Designing a small helical binder for a bacterial ATPase F subunit

A phenylalanine on a helix of the target sits amid a largely hydrophobic site, flanked by strands and a proline-rich loop. The target is the F subunit of a bacterial vacuolar H+-transporting two-sector ATPase, and the binder is an 86-residue protein with three helices. All structures and binding effects here are computed rather than measured.

Target sequence: MKVLVIGHPEAVLGFSLTGVRGQAASTAEEVNQALDDALASKETGIILVTQDVAGLIQPRMDDLKLHSTIPLVVEIPSPAGVSADQPSLGEIVLRAIGIKL

Starting binder: MSVKIVFKTLYAILEEYLKRISKERLKKAGEEDRKKVRKKAIEQLELIEELYEEVKEGLKDKPDISDKISLLIKAVKIALEFLRKN

In silico complex, binder last:
């Protein structure tokens, strides 16, 4: 499965350290071009788009998030929008258990 | 610093999807609709698990972070086990 990160340079850089390919983008046109390329290639299984640029093309992002199964299109926090709260691994495990509904 | 952003991003993805899945399951009353929501949730979490395994492998030289990602993977597997049985 191939993964692509689109948007904020800090997110692109961070994921590049894990071997995940990325494309920095800051305008609606750049984001749309990156999406067009990734969707046309059919090799990408997950596209991660930082929220700062997803907002520039929100109608398209909303459509892709709803209708695309492969690739899975995911809005991720931009580095500037990261929560001040520290992540709690215990809490996420409890939340996973809580979906037992 | 950049590696911390990656972990926080993976955490945020899972938190978002667990919330969405719980909310969508509560909305659906019909048996066929509940089956569709469950199938979609399983597919989404399976892709998320694949992402997490790939990122973990790419960070195997950094055990502090890769160990934390392993706990996220465990949380995904717990959710999948429940969804596959219910």
């Amino acid at each position: 499965m191939k993964v692509l990160v689109i948007g904020h340079p800090e997110a692109v850089l961070g994921f590049s350290l894990t071997g995940v390919r990325g494309q920095a983008a800051s305008t609606a046109e750049e984001v749309n071009q990156a999406l067009d390329d990734a969707l046309a290639s059919k090799e990408t299984g997950i596209i991660l788009v930082t929220q700062d640029v997803a907002g520039l093309i929100q109608p398209r992002m909303d459509d892709l998030k709803l209708h695309s199964t492969i690739p899975l299109v995911v809005e991720i926090p931009s580095p500037a929008g990261v929560s001040a709260d520290q992540p709690s691994l215990g809490e996420i495990v409890l939340r996973a258990i809580g979906i037992k509904l | 610093m950049s590696v911390k952003i990656v972990f926080k991003t993976l955490y945020a993805i899972l938190e978002e999807y667990l919330k969405r899945i719980s909310k969508e399951r509560l909305k659906k009353a019909g048996e066929e609709d509940r089956k569709k929501v469950r199938k979609k949730a399983i597919e989404q979490l399976e892709l998320i698990e694949e992402l997490y395994e790939e990122v973990k492998e790419g960070l195997k030289d950094k055990p502090d972070i890769s160990d934390k990602i392993s706990l996220l993977i465990k949380a995904v597997k717990i959710a999948l086990e429940f969804l596959r049985k219910n």

Is predicted binding tighter or looser after K8A? Neither, really. In the binder's first helix, K8 rests against the target's V82 and P87, while alanine reaches only V82. The lysine's long side chain appears dispensable here, but the replacement brings no gain and is not kept.

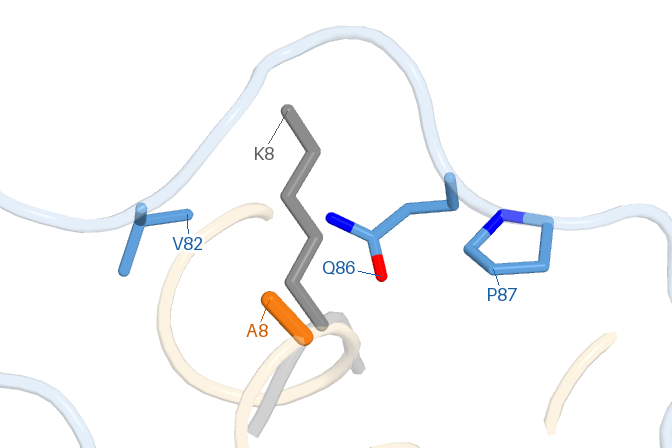
K8A near target V82, Q86 and P87, with the old side chain gray, the new one orange and target residues blue. The close-ups each come from a single predicted structure, whose polar contacts are dashed; the text goes by what most predictions agree on, which may be fewer bonds.

Does E50A damage binding to the target? It doesn't; predicted binding is stable. E50, in the second helix, lies against the target's M1, which alanine only grazes. That contact probably contributes little, and the starting design stays in place.

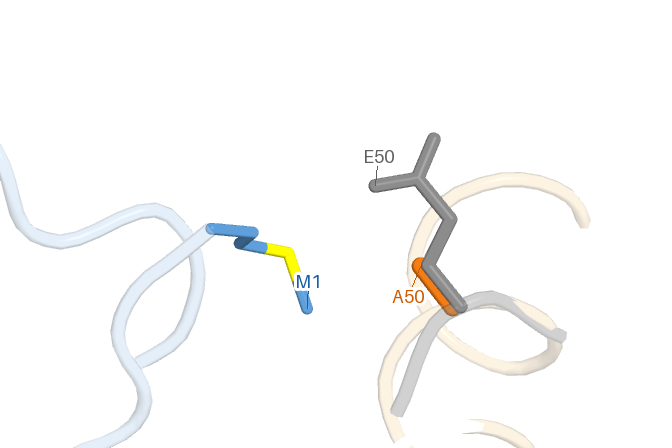
E50A beside target M1.

Would the F82I variant bind less well than the best design so far? No, it is expected to bind better. In the third helix, F82 touches the target's I99 and K100, whereas isoleucine meets I97 and I99. A smaller, branched side chain may fit more neatly among these aliphatic neighbors than a flat ring does. F82I is carried forward.

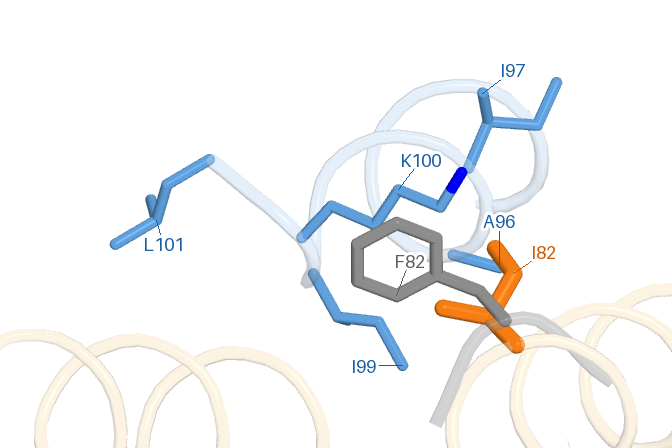
F82I with target A96, I97, I99, K100 and L101.

Does Y11M make modelled binding tighter or looser? Neither, really. Y11, in the first helix, touches the target's P87, S88, L89 and I92 and hydrogen-bonds to the S88 backbone. Methionine keeps I92 and adds Q86 but gives up the rest. Other binder contacts shift both ways, with F7 leaving the target's L89 and L72 reaching it. The changes seem to cancel, and tyrosine stays.

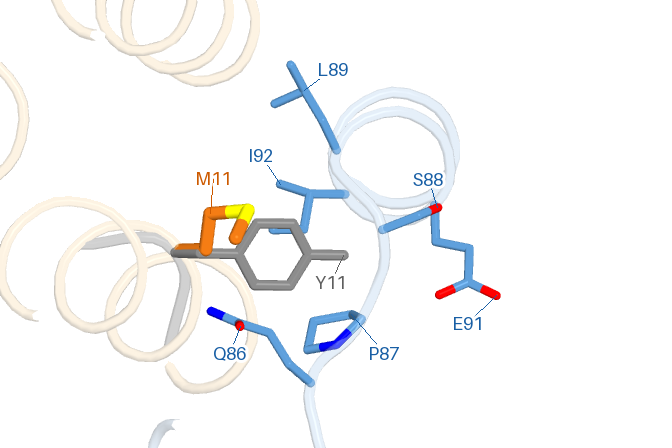
Y11M with target Q86, P87, S88, L89, E91 and I92.

Does I5Y harm binding? It doesn't; predicted binding improves. Near the start of the first helix, I5 touches only the target's E10. Tyrosine settles among the target's A11, F15, P77, S78, P79 and V82 and hydrogen-bonds to the P77 backbone. Its ring probably fills space between helix and loop, while its hydroxyl suits an exposed backbone. Farther away, binder R20 gains a hydrogen bond to the target's K65 backbone, though binder E15 loses its salt bridge to the target's R95. The best design so far becomes I5Y/F82I.

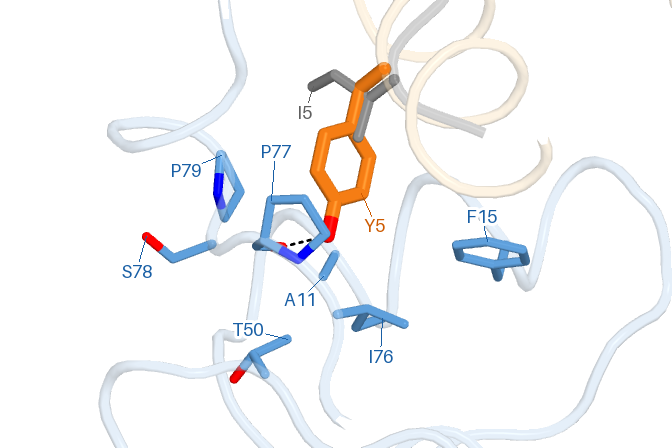
I5Y with target A11, F15, T50, I76, P77, S78 and P79.

Would the V55S variant bind less well than that design? Yes, far less well, by prediction. V55, in the second helix, sits against the target's T18. With serine, no reliable bound arrangement emerges, so there are no new contacts to compare. A small polar group may be a poor substitute for valine's nonpolar bulk, and it is rejected.

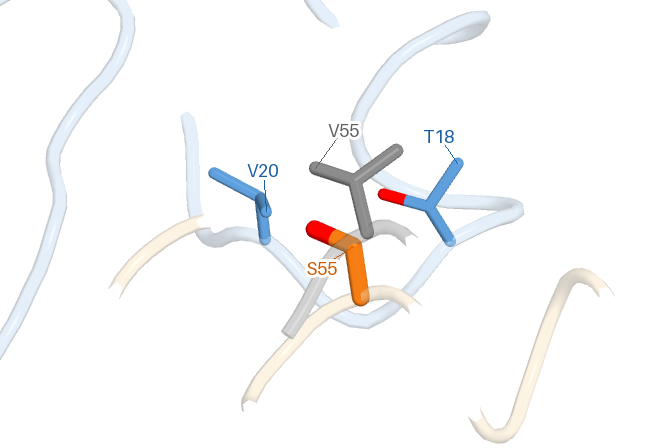
V55S laid onto the earlier design's pose, near target T18 and V20.

Is binding expected to be tighter or looser with V55P? Much looser. Again the binder cannot be placed with confidence. Proline lacks the backbone NH that a helix needs and may distort this one. Since serine also fares badly, valine's fit against the target's T18 or within the binder's own fold probably matters too. V55 stays.

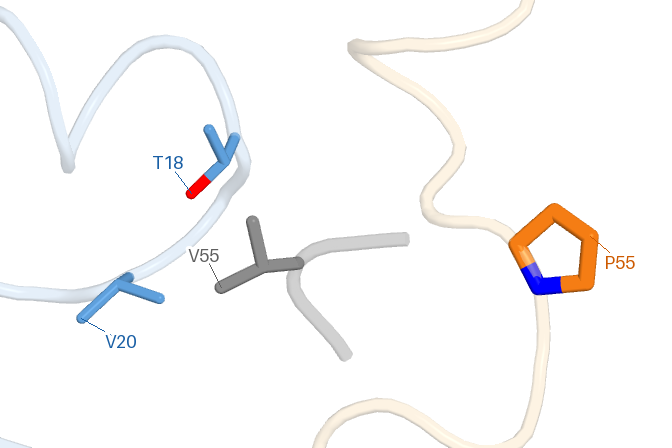
V55P laid onto the earlier design's pose, near target T18 and V20.

Does Y11M damage binding now that Y5 is present? It doesn't; computed binding improves. Methionine again gives up the target's P87 and S88, hydrogen bond included, but this time holds L89 along with Q86 and I92. Binder F7 regains the target's L89, and binder K8 forms a backbone hydrogen bond with the target's Q86. The flexible side chain may suit the loop as it lies beside Y5, a reminder that a replacement's value can depend on its neighbors. The best design so far is now I5Y/Y11M/F82I.

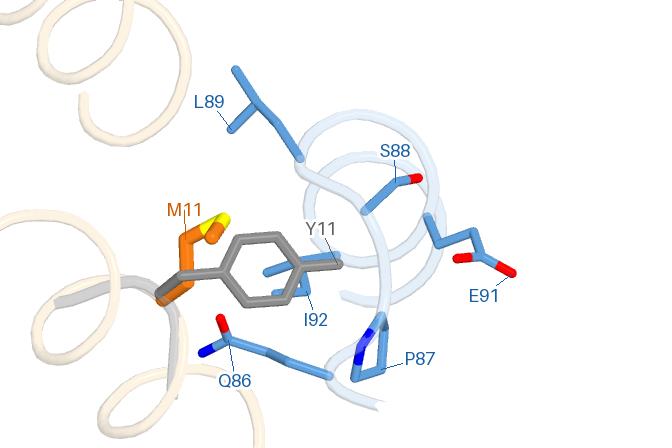
Y11M in the Y5-containing binder, with target Q86, P87, S88, L89, E91 and I92.

Would the R34E variant bind less well than the best design so far? Yes, it is predicted to bind less well. From the second helix, R34 leans on the target's last residue, L101, and hydrogen-bonds to its backbone. Glutamate makes no lasting contact. It is shorter and cannot donate that hydrogen bond, which likely explains the loss, so arginine stays.

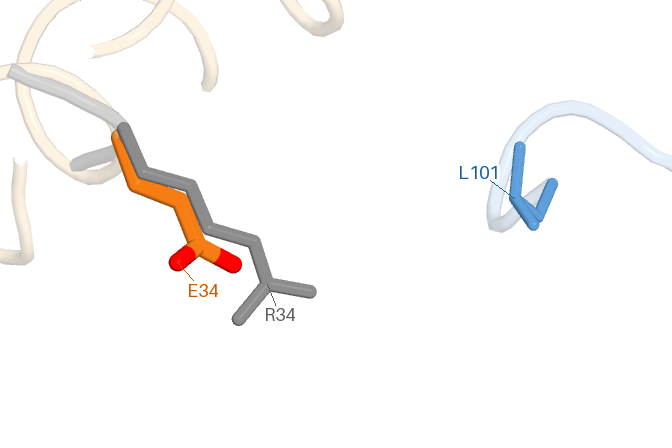
R34E beside target L101.

Is modelled binding tighter or looser after V6P? Looser. V6, in the first helix, touches the target's G14 and F15, and proline keeps both while adding T18. However, binder F7 and M11 both lose the target's L89. Proline may reshape the start of the helix at its neighbors' expense, and it is dropped.

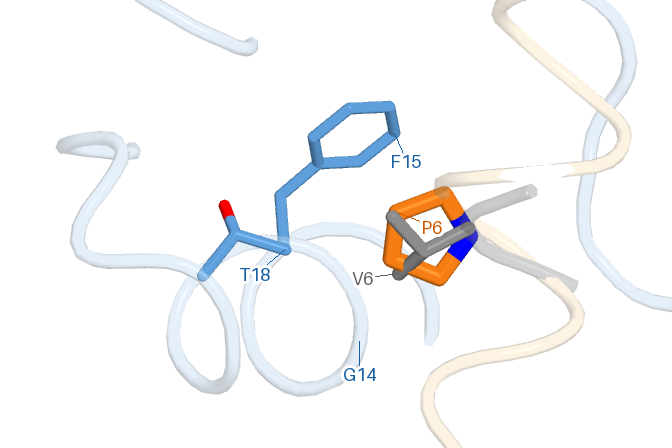
V6P with target G14, F15 and T18.

Does T9S weaken binding? It doesn't; predicted binding holds steady. At this first-helix position, threonine and serine both touch the target's F15 and I76, so threonine's extra methyl group seems unnecessary. With no advantage to serine, T9 remains.

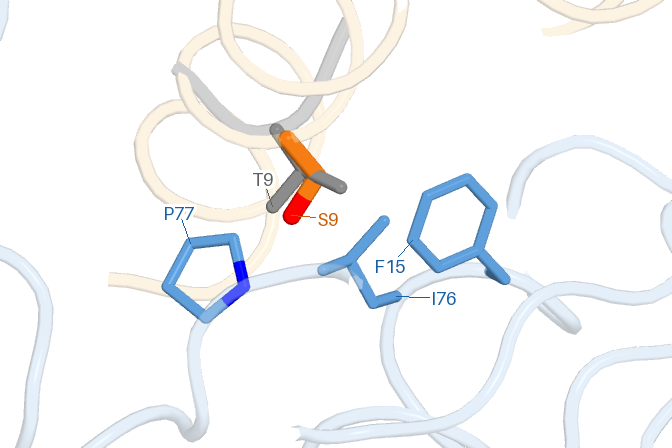
T9S with target F15, I76 and P77.

Would the F7L variant bind less well than the best design so far? Yes, less well in the model. F7 reaches from the first helix to the target's L89, while leucine finds no consistent partner, and binder M11 also loses the target's Q86. Hydrophobicity alone seems insufficient without the ring's reach. F7 is retained.

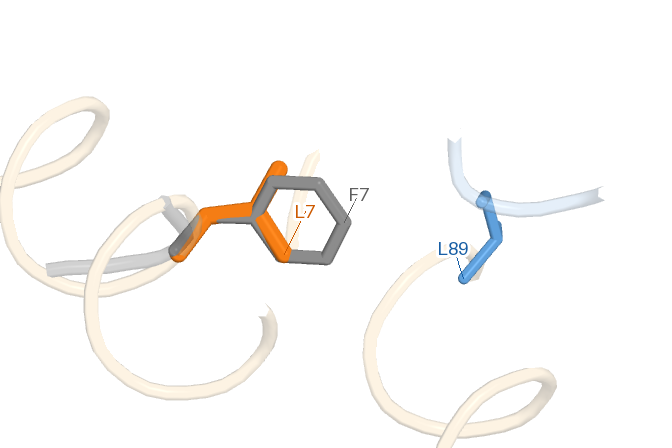
F7L beside target L89.

Does N86Q tighten or loosen predicted binding? Neither, really. At the binder's very end, N86 has no stable contact with the target, and the longer glutamine merely brushes the target's L101. The position appears peripheral, and the replacement is not adopted.

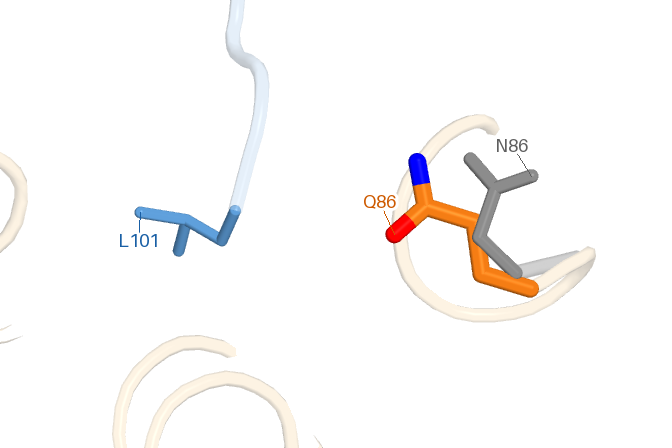
N86Q near target L101.

Does S22N damage binding? It does; predicted binding suffers badly. S22, in the first helix, only skims the target's L101. Asparagine presses against the target's I99 instead, while binder I21 loses the target's L101 and binder M11 loses its L89. The larger side chain may crowd the target's tail, so serine stays.

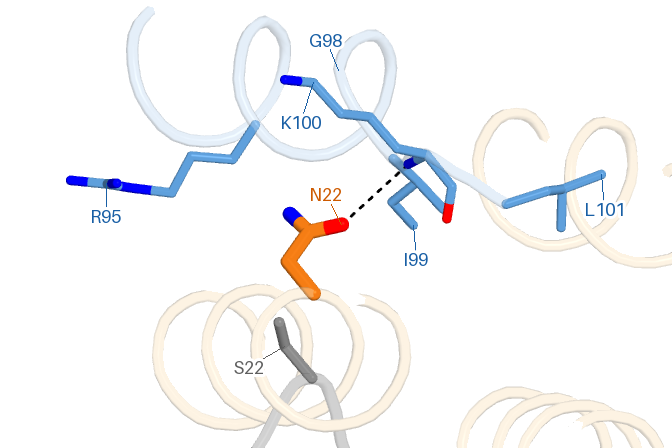
S22N with target R95, G98, I99, K100 and L101.

Would the R20K variant bind less well than the best design so far? Yes, it is expected to bind far less well. From the first helix, R20 lies against the target's K65 and hydrogen-bonds to the backbones of K65 and V73. Lysine keeps none of this, and binder K40 and Q44 also lose hydrogen bonds to the target's backbone. The charge is unchanged, so arginine's reach and its broad, hydrogen-donating tip are probably what count. R20 is kept.

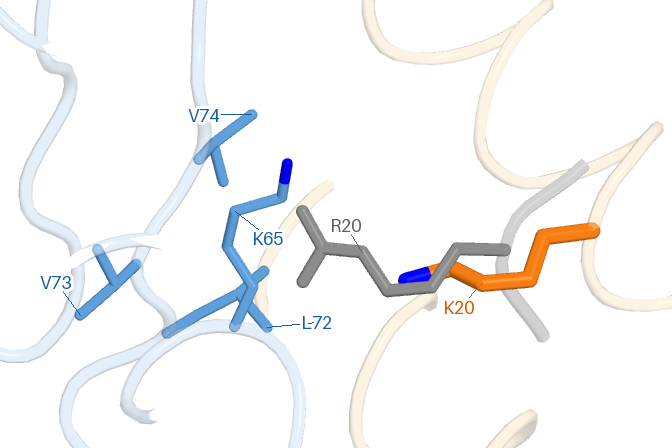
R20K with target K65, L72, V73 and V74.

Is computed binding tighter or looser after G58L? Much looser. G58, in the second helix, makes only glancing contact with the target's L17 and T18. Leucine pushes against the target's T18 and G19, while binder V6, F7 and M11 each lose a partner. The added bulk likely wedges the binder out of position, and it is rejected.

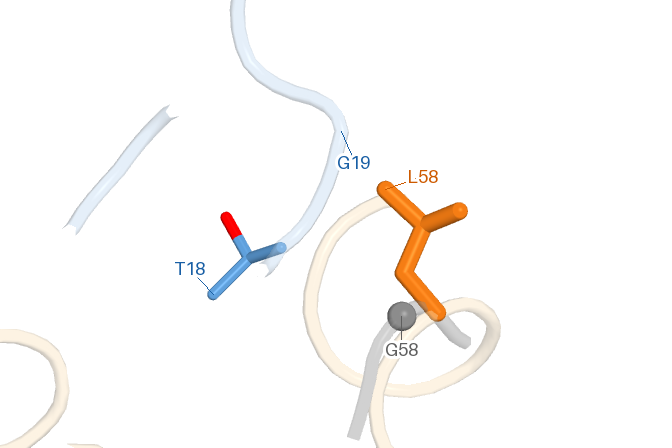
G58L with target T18 and G19.

Does S22V harm binding? It does; modelled binding falls sharply. Like asparagine, valine trades serine's light touch on the target's L101 for contact with I99, and here binder R20 loses its hold on the target's K65. With polar and nonpolar replacements both faring so poorly, size is the likelier problem. S22 stays.

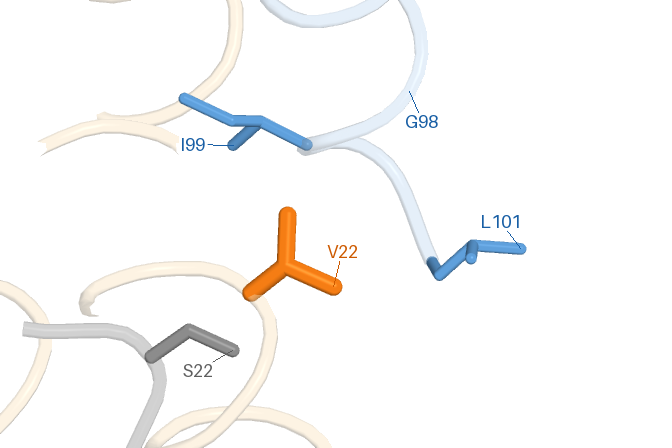
S22V with target G98, I99 and L101.

Would the E54R variant bind less well than the best design so far? No, about as well, by prediction. In the second helix, E54 touches the target's V20, whereas arginine hydrogen-bonds to the backbone of the target's M1. This spot seems to tolerate either charge, and the replacement is not carried forward.

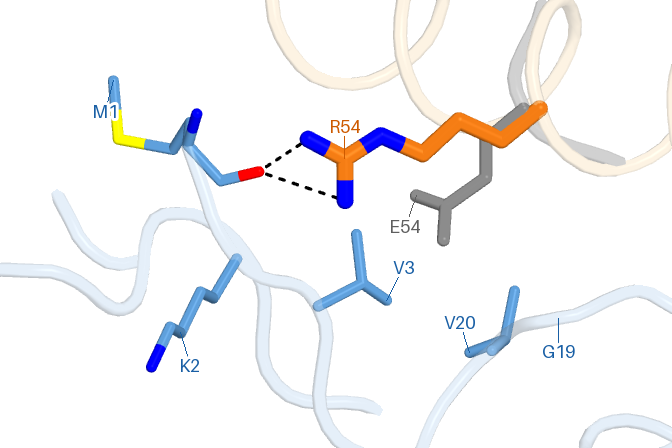
E54R with target M1, K2, V3, G19 and V20.

The best design overall is I5Y/Y11M/F82I, which is predicted to bind far better than the starting design and has a confidently modelled interface.

Final binder: MSVKYVFKTLMAILEEYLKRISKERLKKAGEEDRKKVRKKAIEQLELIEELYEEVKEGLKDKPDISDKISLLIKAVKIALEILRKN

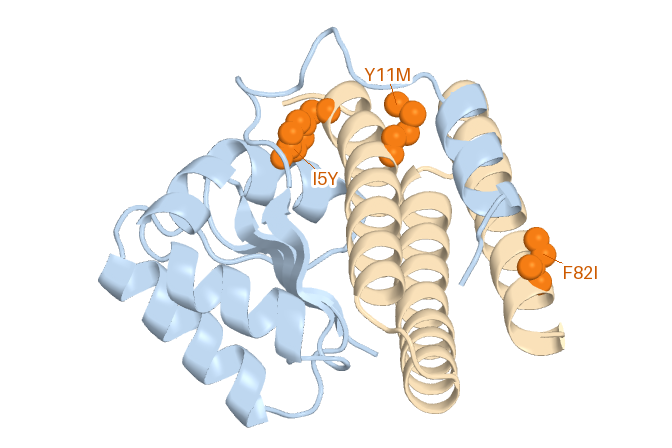
The final complex, with the target pale blue, the binder pale orange and side chains that differ from the start as orange spheres.

What does this target want from a binder? The predictions favor well-fitted hydrophobic contacts: tyrosine at binder position 5 between the target's F15 and its P77 loop, valine at 6 beside F15, phenylalanine at 7 against L89, methionine at 11 by L89 and I92 when Y5 is present, valine at 55 on T18, and isoleucine at 82 by I99. They also favor arginines at binder positions 20 and 34 that donate hydrogen bonds to the target's backbone, and small residues at 22 and 58. Binder positions 8, 9, 50, 54 and 86 tolerate the replacements tried.

The predictions argue against added bulk at 22 or 58, proline at 6 or 55, serine at 55, leucine at 7 and glutamate at 34, and against treating lysine as a stand-in for arginine at 20.